The starting design is an antibody Fv modelled against a largely helical patch of a MoaD/ThiS family protein from an Actinomycetales bacterium. All structures and binding effects here are predicted, not measured.

Starting design: VH: QVQLQQSAAELARPGASVKMSCKASGYTFTRHAIHWVKQRPGQGLEWIGYIDPGNGNIEYNQNFKDKTTLTADKSSSTAYMQLNSLTSEDSAVYYCARYDFEYGTEYWGQGTLVTVSA VL: DIVLTQSPASLAVSLGQRATISCRASESLQQNGVYLFNWFQQTPGQPPKLLIYGASNLASGVPARFSGSGSGTDFSLNIHPMEEDDTAMYFCQQVTLYTETFGGGTKLEIK

Target: MGPEQKESDVDSVTIRWFAGAREAAGATETVVERREGATARSVLAEASAGNERLGRVIEVSSLLADGSALTDRGAPLAARTLDVLPPFAGG

Folding the sequences together gives this model.
Amino acid sequence: MGPEQKESDVDSVTIRWFAGAREAAGATETVVERREGATARSVLAEASAGNERLGRVIEVSSLLADGSALTDRGAPLAARTLDVLPPFAGG
Amino acid sequence: QVQLQQSAAELARPGASVKMSCKASGYTFTRHAIHWVKQRPGQGLEWIGYIDPGNGNIEYNQNFKDKTTLTADKSSSTAYMQLNSLTSEDSAVYYCARYDFEYGTEYWGQGTLVTVSA
Amino acid sequence: DIVLTQSPASLAVSLGQRATISCRASESLQQNGVYLFNWFQQTPGQPPKLLIYGASNLASGVPARFSGSGSGTDFSLNIHPMEEDDTAMYFCQQVTLYTETFGGGTKLEIK
């Protein structure tokens, strides 16, 4: 048995979709490659490309970056995980 | 560069139908919704709806649901809007616009003028 | 239904002065502090041009003399200093999960 081949150094962000965001995304999570200069805004734009319903849910959602509240979506994103938390459904 | 080229002006009679086109270029057509907006002469803007060309999802303003049909052809990167049962109230310029997650409807076509007269 | 009420319907402003356009929404979307609210400029015979997105963010290529502010139901577009090229119609827009609504428009002219 030879040694396991080393994984690529591809840097990525895992987006976890909750509640209505999960329904709109059609998945529990999406993995996006981290490009130079990545922000929450750019990562979420890539993940919702071609899905305007998901894009709109993202606009009204709270974000957690590695479990911490994220309020500046335009700041450089260092987190490995981004949680998308839409508001509770209210009549 | 992103460009939306709309079809030529239409002159139609009441009761007829017209179908206009919006040809997209300079980007991947299936990655952005195409929105449609009505503007009557000297008046404001009315949102008609959008289509996601990649997945075929459509949302209509309820006021236009029975008036309009939105379609898209991925092979030609062209979105279409059909107006049915035309009346004088349908005389307007109709715009298509590309939705961008970060900037909303930043890119607009030049508009298609529809004139309905007896 | 959300209604956007723009005021004034028409406004004349001297060169170099401040123009302020107001837009009031009948309902608020402030659940997470994110505003789905935009401003557009339109000159005659041209399509609308995005000026402000998300209530206060300048669109690409828009001069810094344009600014947007507001929250809840009350939003404003400010232009300072007023320049000749700013003569146009201005529209506010609110985007919800399901619908989009435009204000009635404000005609801005040089006094």

Numbering is sequential along each chain, and antibody residues are marked heavy or light. Heavy Ala33, His35, Tyr50 and Asp52 surround target Glu52, while the third light-chain loop lies against target Arg53, Arg56 and Val57. Heavy Arg31, Glu59 and Glu102 form salt bridges with target Glu46, Arg53 and Arg41, respectively.

## Two bases and a threonine

What happens with heavy Tyr99→Arg, light Asn32→Lys and light Leu97→Thr? The tyrosine has no stable contact, the asparagine grazes target Val60 and Pro87, and the leucine rests on target Arg56 and Val57.

The mutant underperforms the starting design in silico and cannot be placed reliably. Added charge or lost hydrophobic contact could be responsible.

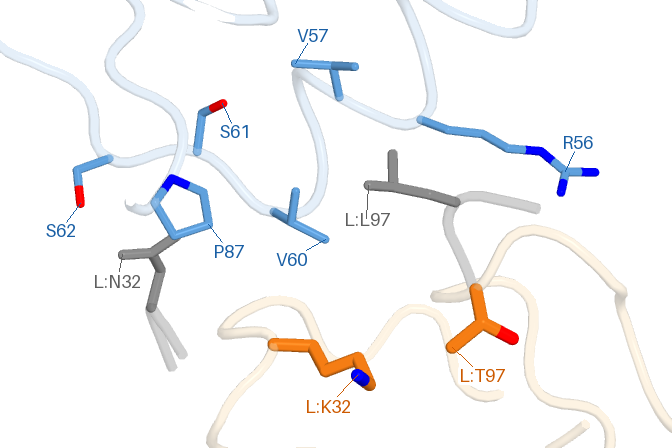
Light Leu97→Thr and Asn32→Lys are overlaid on the earlier pose, with old side chains gray, new ones orange, and target residues including Arg56, Val57 and Pro87 blue. Throughout, dashed lines are the polar contacts of just the one model drawn; the text goes by what most predictions agree on, which may be fewer bonds.

## Light positions 36 and 98

How do light Leu36→Tyr and Tyr98→Arg fare? The original residues lie against target Glu59 and Arg53, respectively.

The pair is predicted to impair binding severely, leaving the pose uncertain. The new arginine may repel target Arg53, or the new ring may crowd its site.

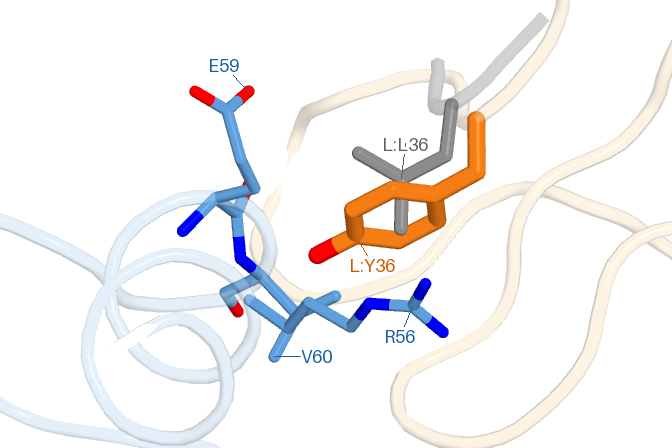
Light Leu36→Tyr is overlaid on the earlier pose near target Arg56, Glu59 and Val60.

## Two conservative changes

Do light Leu97→Ile and Glu100→Asp matter? The leucine touches target Arg56 and Val57, while the glutamate pairs with target Arg56 close to target Glu52.

This mutant comes out far ahead in the prediction and becomes the running best. Isoleucine keeps the packing, and aspartate keeps the salt bridge without the close approach to target Glu52. The shorter acid plausibly eases repulsion, though neither mutation is tested alone.

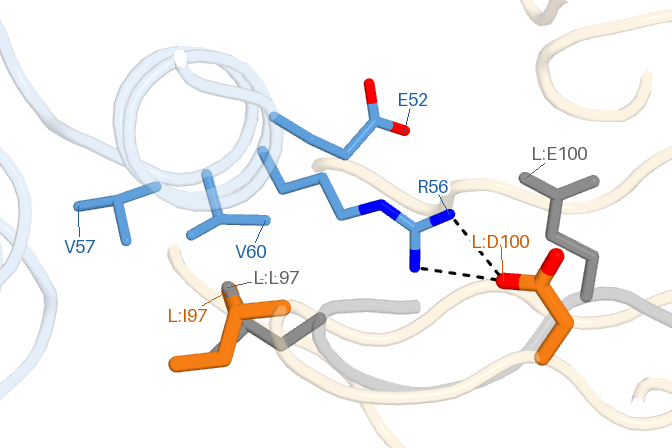
Light Leu97→Ile and Glu100→Asp appear with target Glu52, Arg56 and Val57.

## Two charges and a ring

What follows from heavy Arg31→Leu, heavy Tyr50→Trp and light Asp100→Asn? The arginine pairs with target Glu46, the tyrosine touches target Glu52, and the aspartate pairs with target Arg56.

The combination is predicted to be strongly deleterious. No dependable pose emerges, perhaps because neutral side chains cannot sustain those salt bridges.

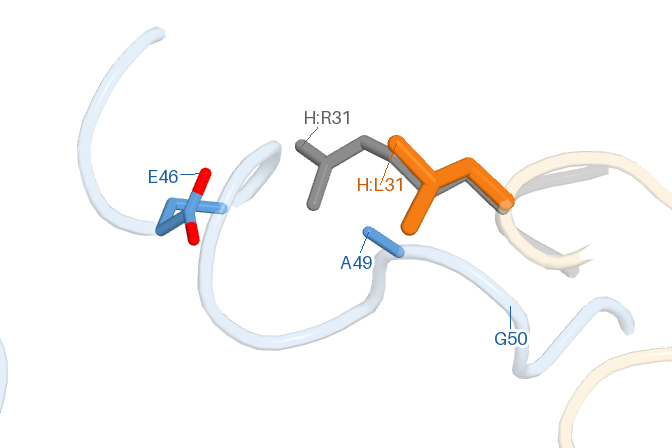
Heavy Arg31→Leu is superposed on the earlier pose beside target Glu46, Ala49 and Gly50.

## Serine, valine and glutamine

What about heavy Asp52→Ser with light Gln31→Val and Ile97→Gln? The aspartate hydrogen-bonds to the backbone of target Glu52. The glutamine meets target Val60, and the isoleucine meets target Arg56 and Val57.

In silico, the mutant falls far behind the running best, and its placement is unclear. Serine may be too short for the backbone bond, and glutamine too polar beside target Val57.

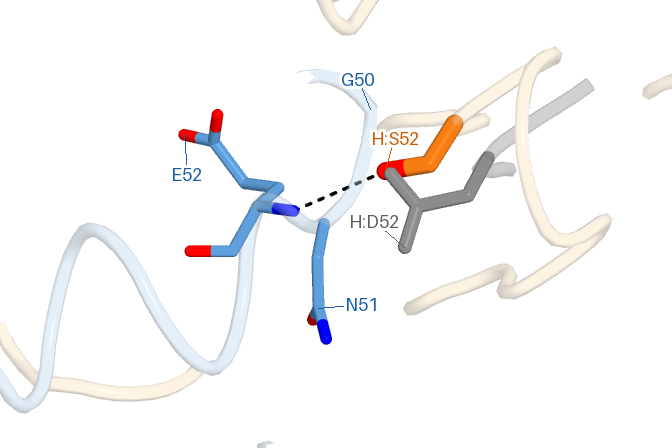
Heavy Asp52→Ser is shown with target Gly50, Asn51 and Glu52.

## Two threonines and an arginine

What do heavy Thr30→Leu, heavy Arg31→Lys and light Thr99→Asn do? The threonines skim target Gly50 and Arg56, respectively. The arginine contacts target Glu46, Ala49 and the Gly50 backbone.

They are predicted to impair binding. Lysine keeps the other contacts but loses the salt bridge to target Glu46, a likely cost of its shorter reach. Both threonine replacements stay peripheral, and a new hydrogen bond from heavy Asn55 to target Gly50 apparently does not compensate.

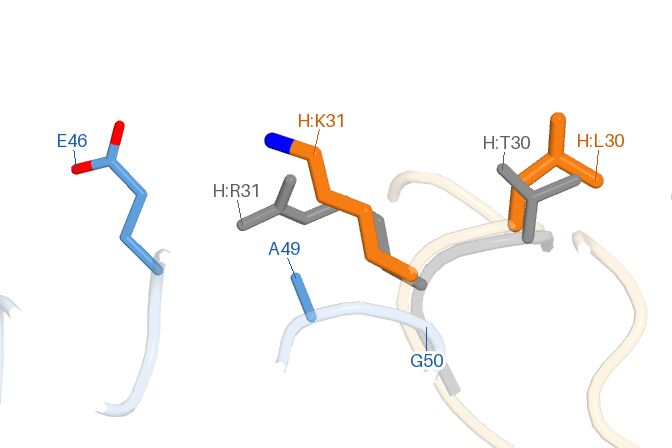
Heavy Arg31→Lys and Thr30→Leu appear beside target Glu46, Ala49 and Gly50.

## Two aliphatic side chains

How does the interface take heavy Asp52→Leu and Phe101→Val? The aspartate lies along target Gly50 to Glu52, while the phenylalanine has no lasting contact.

The mutant underperforms by a wide computed margin, with no trustworthy pose. Leucine cannot make the aspartate's hydrogen bond to the target backbone, which may explain the drop.

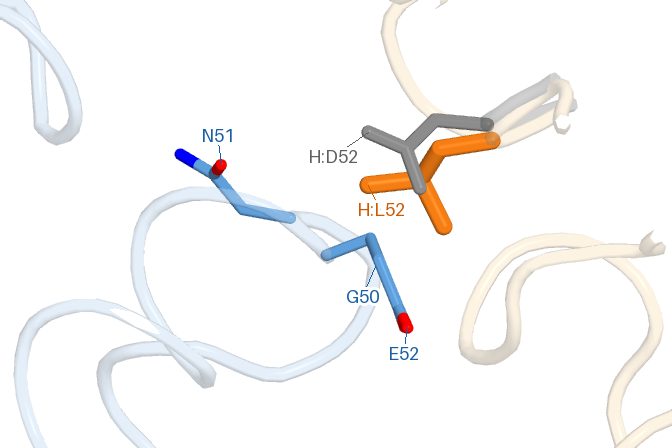
Heavy Asp52→Leu is laid onto the earlier pose by target Gly50, Asn51 and Glu52.

## Leucine, asparagine and alanine

Where do heavy Arg31→Leu, heavy Asp52→Asn and light Thr96→Ala lead? The old residues bond to target Glu46, Glu52 and Arg56, respectively.

The prediction puts this mutant far behind and leaves its position unresolved. Leucine again rules out the salt bridge, and even the similarly sized asparagine may be a poor substitute for a carboxylate.

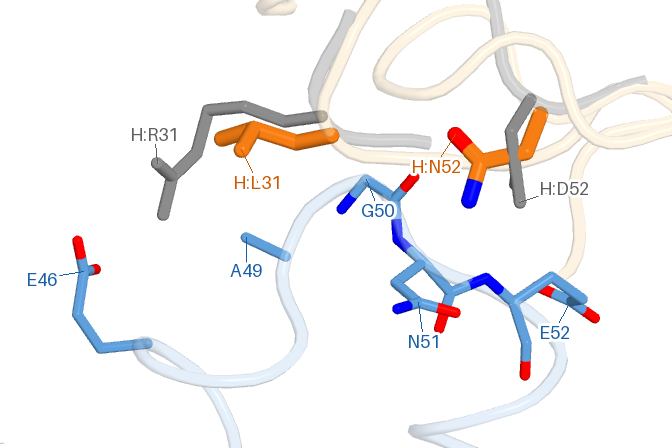
Heavy Asp52→Asn and Arg31→Leu are overlaid on the earlier pose near target Glu46, Gly50 and Glu52.

## Lysine and two smaller residues

What is the effect of heavy His35→Lys with light Leu36→Val and Ile97→Thr? The histidine hydrogen-bonds to target Glu52, the leucine touches target Glu59, and the isoleucine touches target Arg56 and Val57.

Predicted binding is greatly impaired, and no convincing pose is found. Lysine may miss the histidine's bonding geometry, while the smaller residues may loosen packing.

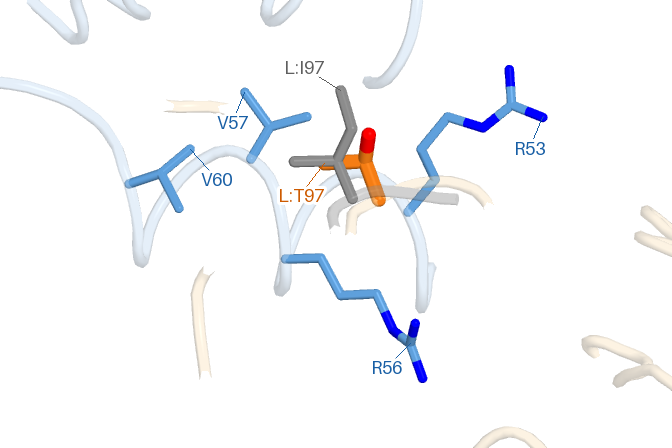
Light Ile97→Thr is superposed on the earlier pose with target Arg53, Arg56, Val57 and Val60.

## Heavy positions 99 and 104

What comes of heavy Tyr99→Met and Gly104→Tyr, both in the third heavy-chain loop? Neither original residue touches the target consistently.

The pair is predicted to be beneficial and is carried forward. The new tyrosine hydrogen-bonds to target Glu59, while methionine only brushes target Glu52. Heavy Phe101 now meets target Glu52, and heavy Glu102 gains contact with target Ala45 and a backbone hydrogen bond with target Arg41, no longer sitting close to target Glu59. The whole loop may be better seated.

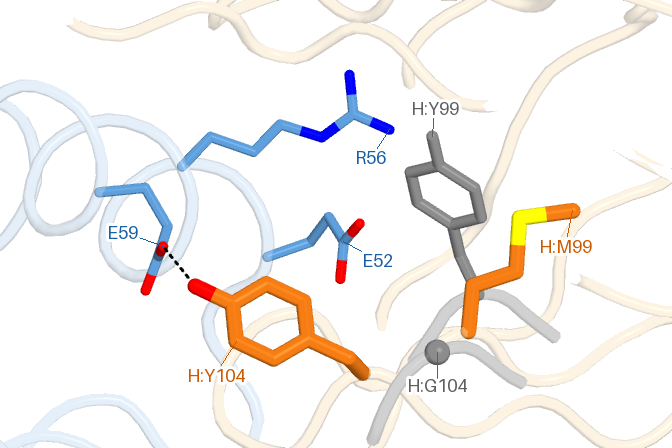
Heavy Gly104→Tyr and Tyr99→Met are shown with target Glu52, Arg56 and Glu59.

## A reversion and an amide

What if heavy Met99→Tyr accompanies light Thr96→Asn? The methionine grazes target Glu52, and the threonine has a backbone hydrogen bond with target Arg56.

The change is predicted to be neutral, so the running best stays. Asparagine keeps the bond, tyrosine makes no stable contact, and neighbouring contacts shift. This hints that heavy Tyr104 matters more than Met99 in the preceding gain.

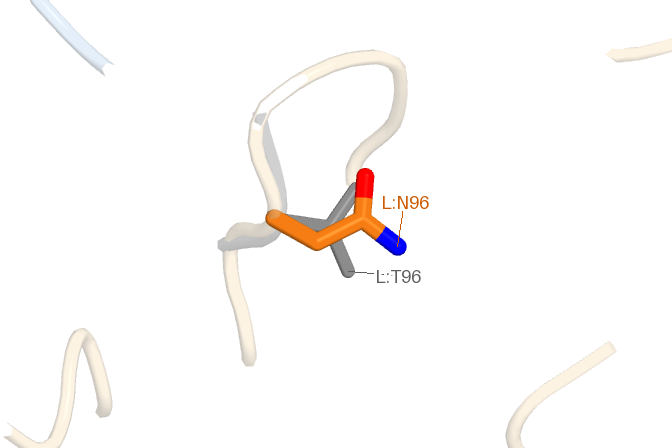
Light Thr96→Asn is shown with no target residue near enough to draw.

## Moving charge within a loop

How do heavy Phe101→Arg, heavy Glu102→Leu and light Leu36→Ile perform? The phenylalanine lies against target Glu52, Arg56 and Glu59, the glutamate meets target Arg41 and Ala45, and the leucine touches target Val60.

Together they are predicted to improve binding, giving a new running best. Heavy Arg101 forms salt bridges with target Glu52 and Glu59, despite nearby target Arg56. Heavy Leu102 keeps the backbone bond with target Arg41 and nestles against target Leu44, Ala45 and Ile58. Light Ile36 spans target Glu59 and Val60. Charge pairing and hydrophobic burial probably both contribute.

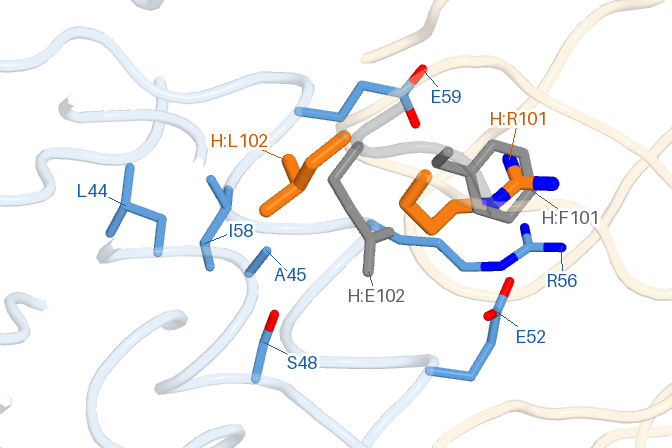
Heavy Glu102→Leu and Phe101→Arg appear with target Leu44, Ala45, Glu52, Ile58 and Glu59.

## Changes in size

What results from heavy His35→Gly with light Thr96→Trp and Tyr98→Ser? The histidine and threonine bond to target Glu52 and Arg56, respectively, and the tyrosine leans on target Arg53.

This mutant underperforms badly in silico and has no reliable placement. Removing the histidine and tyrosine rings may leave gaps, and tryptophan may not fit.

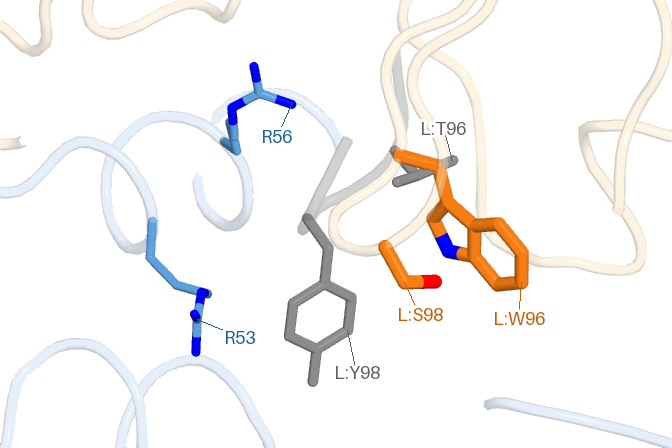
Light Tyr98→Ser and Thr96→Trp are laid onto the earlier pose by target Arg53 and Arg56.

## Proline and two bases

How about heavy Arg101→Pro, heavy Tyr103→Lys and light Asp100→Arg? The arginine bridges target Glu52 and Glu59, the tyrosine covers target Arg41 and Ala45, and the aspartate pairs with target Arg56.

The set is predicted to be highly deleterious, with the pose in doubt. Lost salt bridges and positive charges facing target arginines are plausible causes.

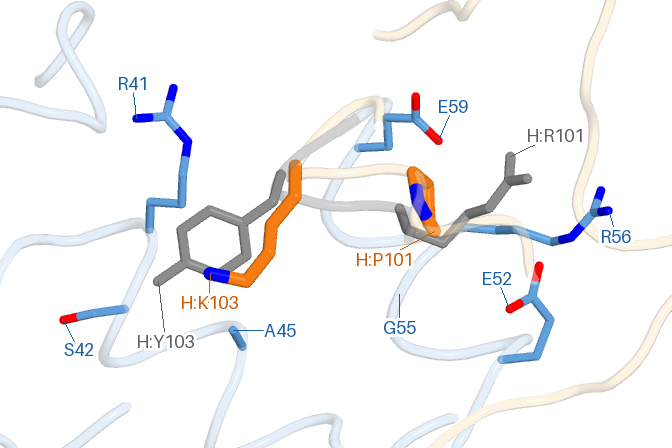
Heavy Tyr103→Lys and Arg101→Pro are overlaid on the earlier pose near target Arg41, Ala45, Glu52 and Glu59.

## Two phenylalanines and a glycine

What changes with heavy Tyr50→Phe, Arg101→Gly and Leu102→Phe? The tyrosine touches target Glu52, the arginine pairs with target Glu52 and Glu59, and the leucine covers target Leu44, Ala45 and Ile58.

The mutant comes out far behind in the prediction. Both phenylalanines preserve the packing, and heavy Phe102 extends it to target Arg41 and Gly55, but glycine scarcely reaches target Glu59. The missing salt bridges are the likeliest explanation.

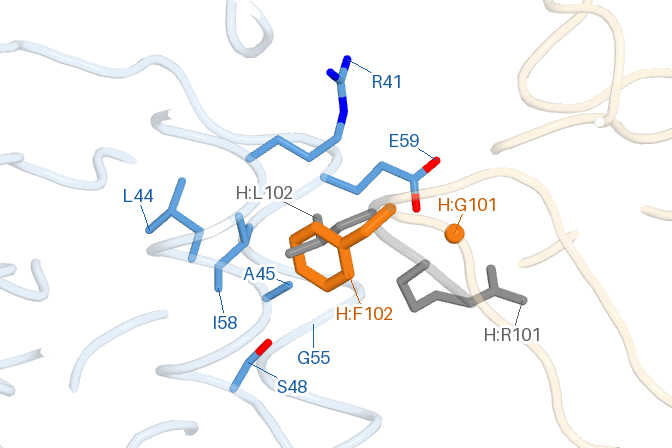
Heavy Leu102→Phe and Arg101→Gly are shown with target Arg41, Leu44, Ile58 and Glu59.

## Lysine and histidine

How do heavy Asp52→Lys and Arg101→His compare? The aspartate bonds to the backbone of target Glu52, whose side chain pairs with the arginine.

They are predicted to impair binding sharply, and the pose is unsettled. Lysine cannot accept a hydrogen bond, and the shorter, mostly neutral histidine probably cannot bridge target Glu52 and Glu59.

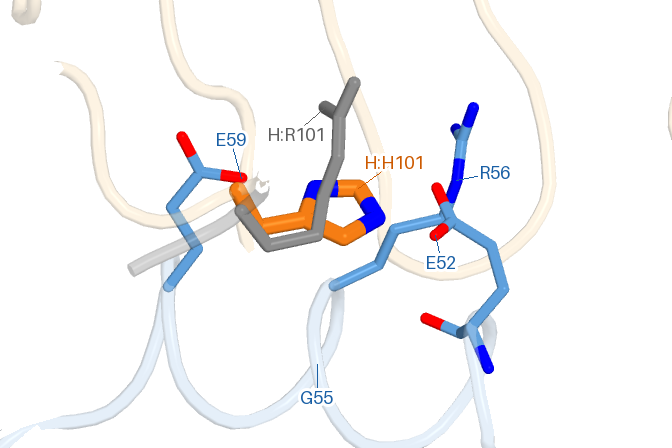
Heavy Arg101→His is superposed on the earlier pose beside target Glu52, Gly55, Arg56 and Glu59.

## What the predictions favor

The overall best design carries heavy Tyr99→Met, Phe101→Arg, Glu102→Leu and Gly104→Tyr, with light Leu36→Ile, Leu97→Ile and Glu100→Asp. It far outperforms the start in silico, and its interface is modelled with confidence.

Final design: VH: QVQLQQSAAELARPGASVKMSCKASGYTFTRHAIHWVKQRPGQGLEWIGYIDPGNGNIEYNQNFKDKTTLTADKSSSTAYMQLNSLTSEDSAVYYCARMDRLYYTEYWGQGTLVTVSA VL: DIVLTQSPASLAVSLGQRATISCRASESLQQNGVYIFNWFQQTPGQPPKLLIYGASNLASGVPARFSGSGSGTDFSLNIHPMEEDDTAMYFCQQVTIYTDTFGGGTKLEIK

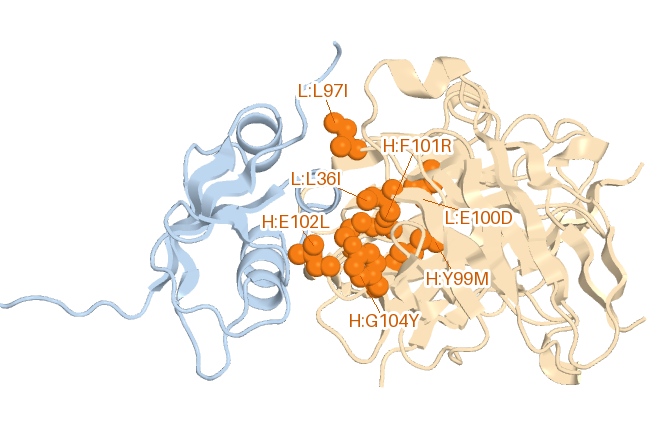
The final complex shows the target in pale blue and the antibody in pale orange, with mutated side chains as orange spheres.

The predictions favor surrounding target Glu52 with heavy His35 at its side chain, heavy Asp52 at its backbone, and heavy Arg101 linking it to target Glu59, which heavy Tyr104 also engages. They favor arginine at heavy 31 for target Glu46 and a short acid at light 100 for target Arg56. Aliphatic residues suit heavy 102, against target Leu44 and Ile58, and light 36 and 97, against target Val60 and Val57. Light Tyr98 supplies a ring for target Arg53.

Mutants that fall behind suggest avoiding replacements of heavy Asp52 or His35, loss of these salt bridges, polar residues at light 97, and positive charge at light 98 or 100. Because the mutations come in groups, each single-position preference remains an inference.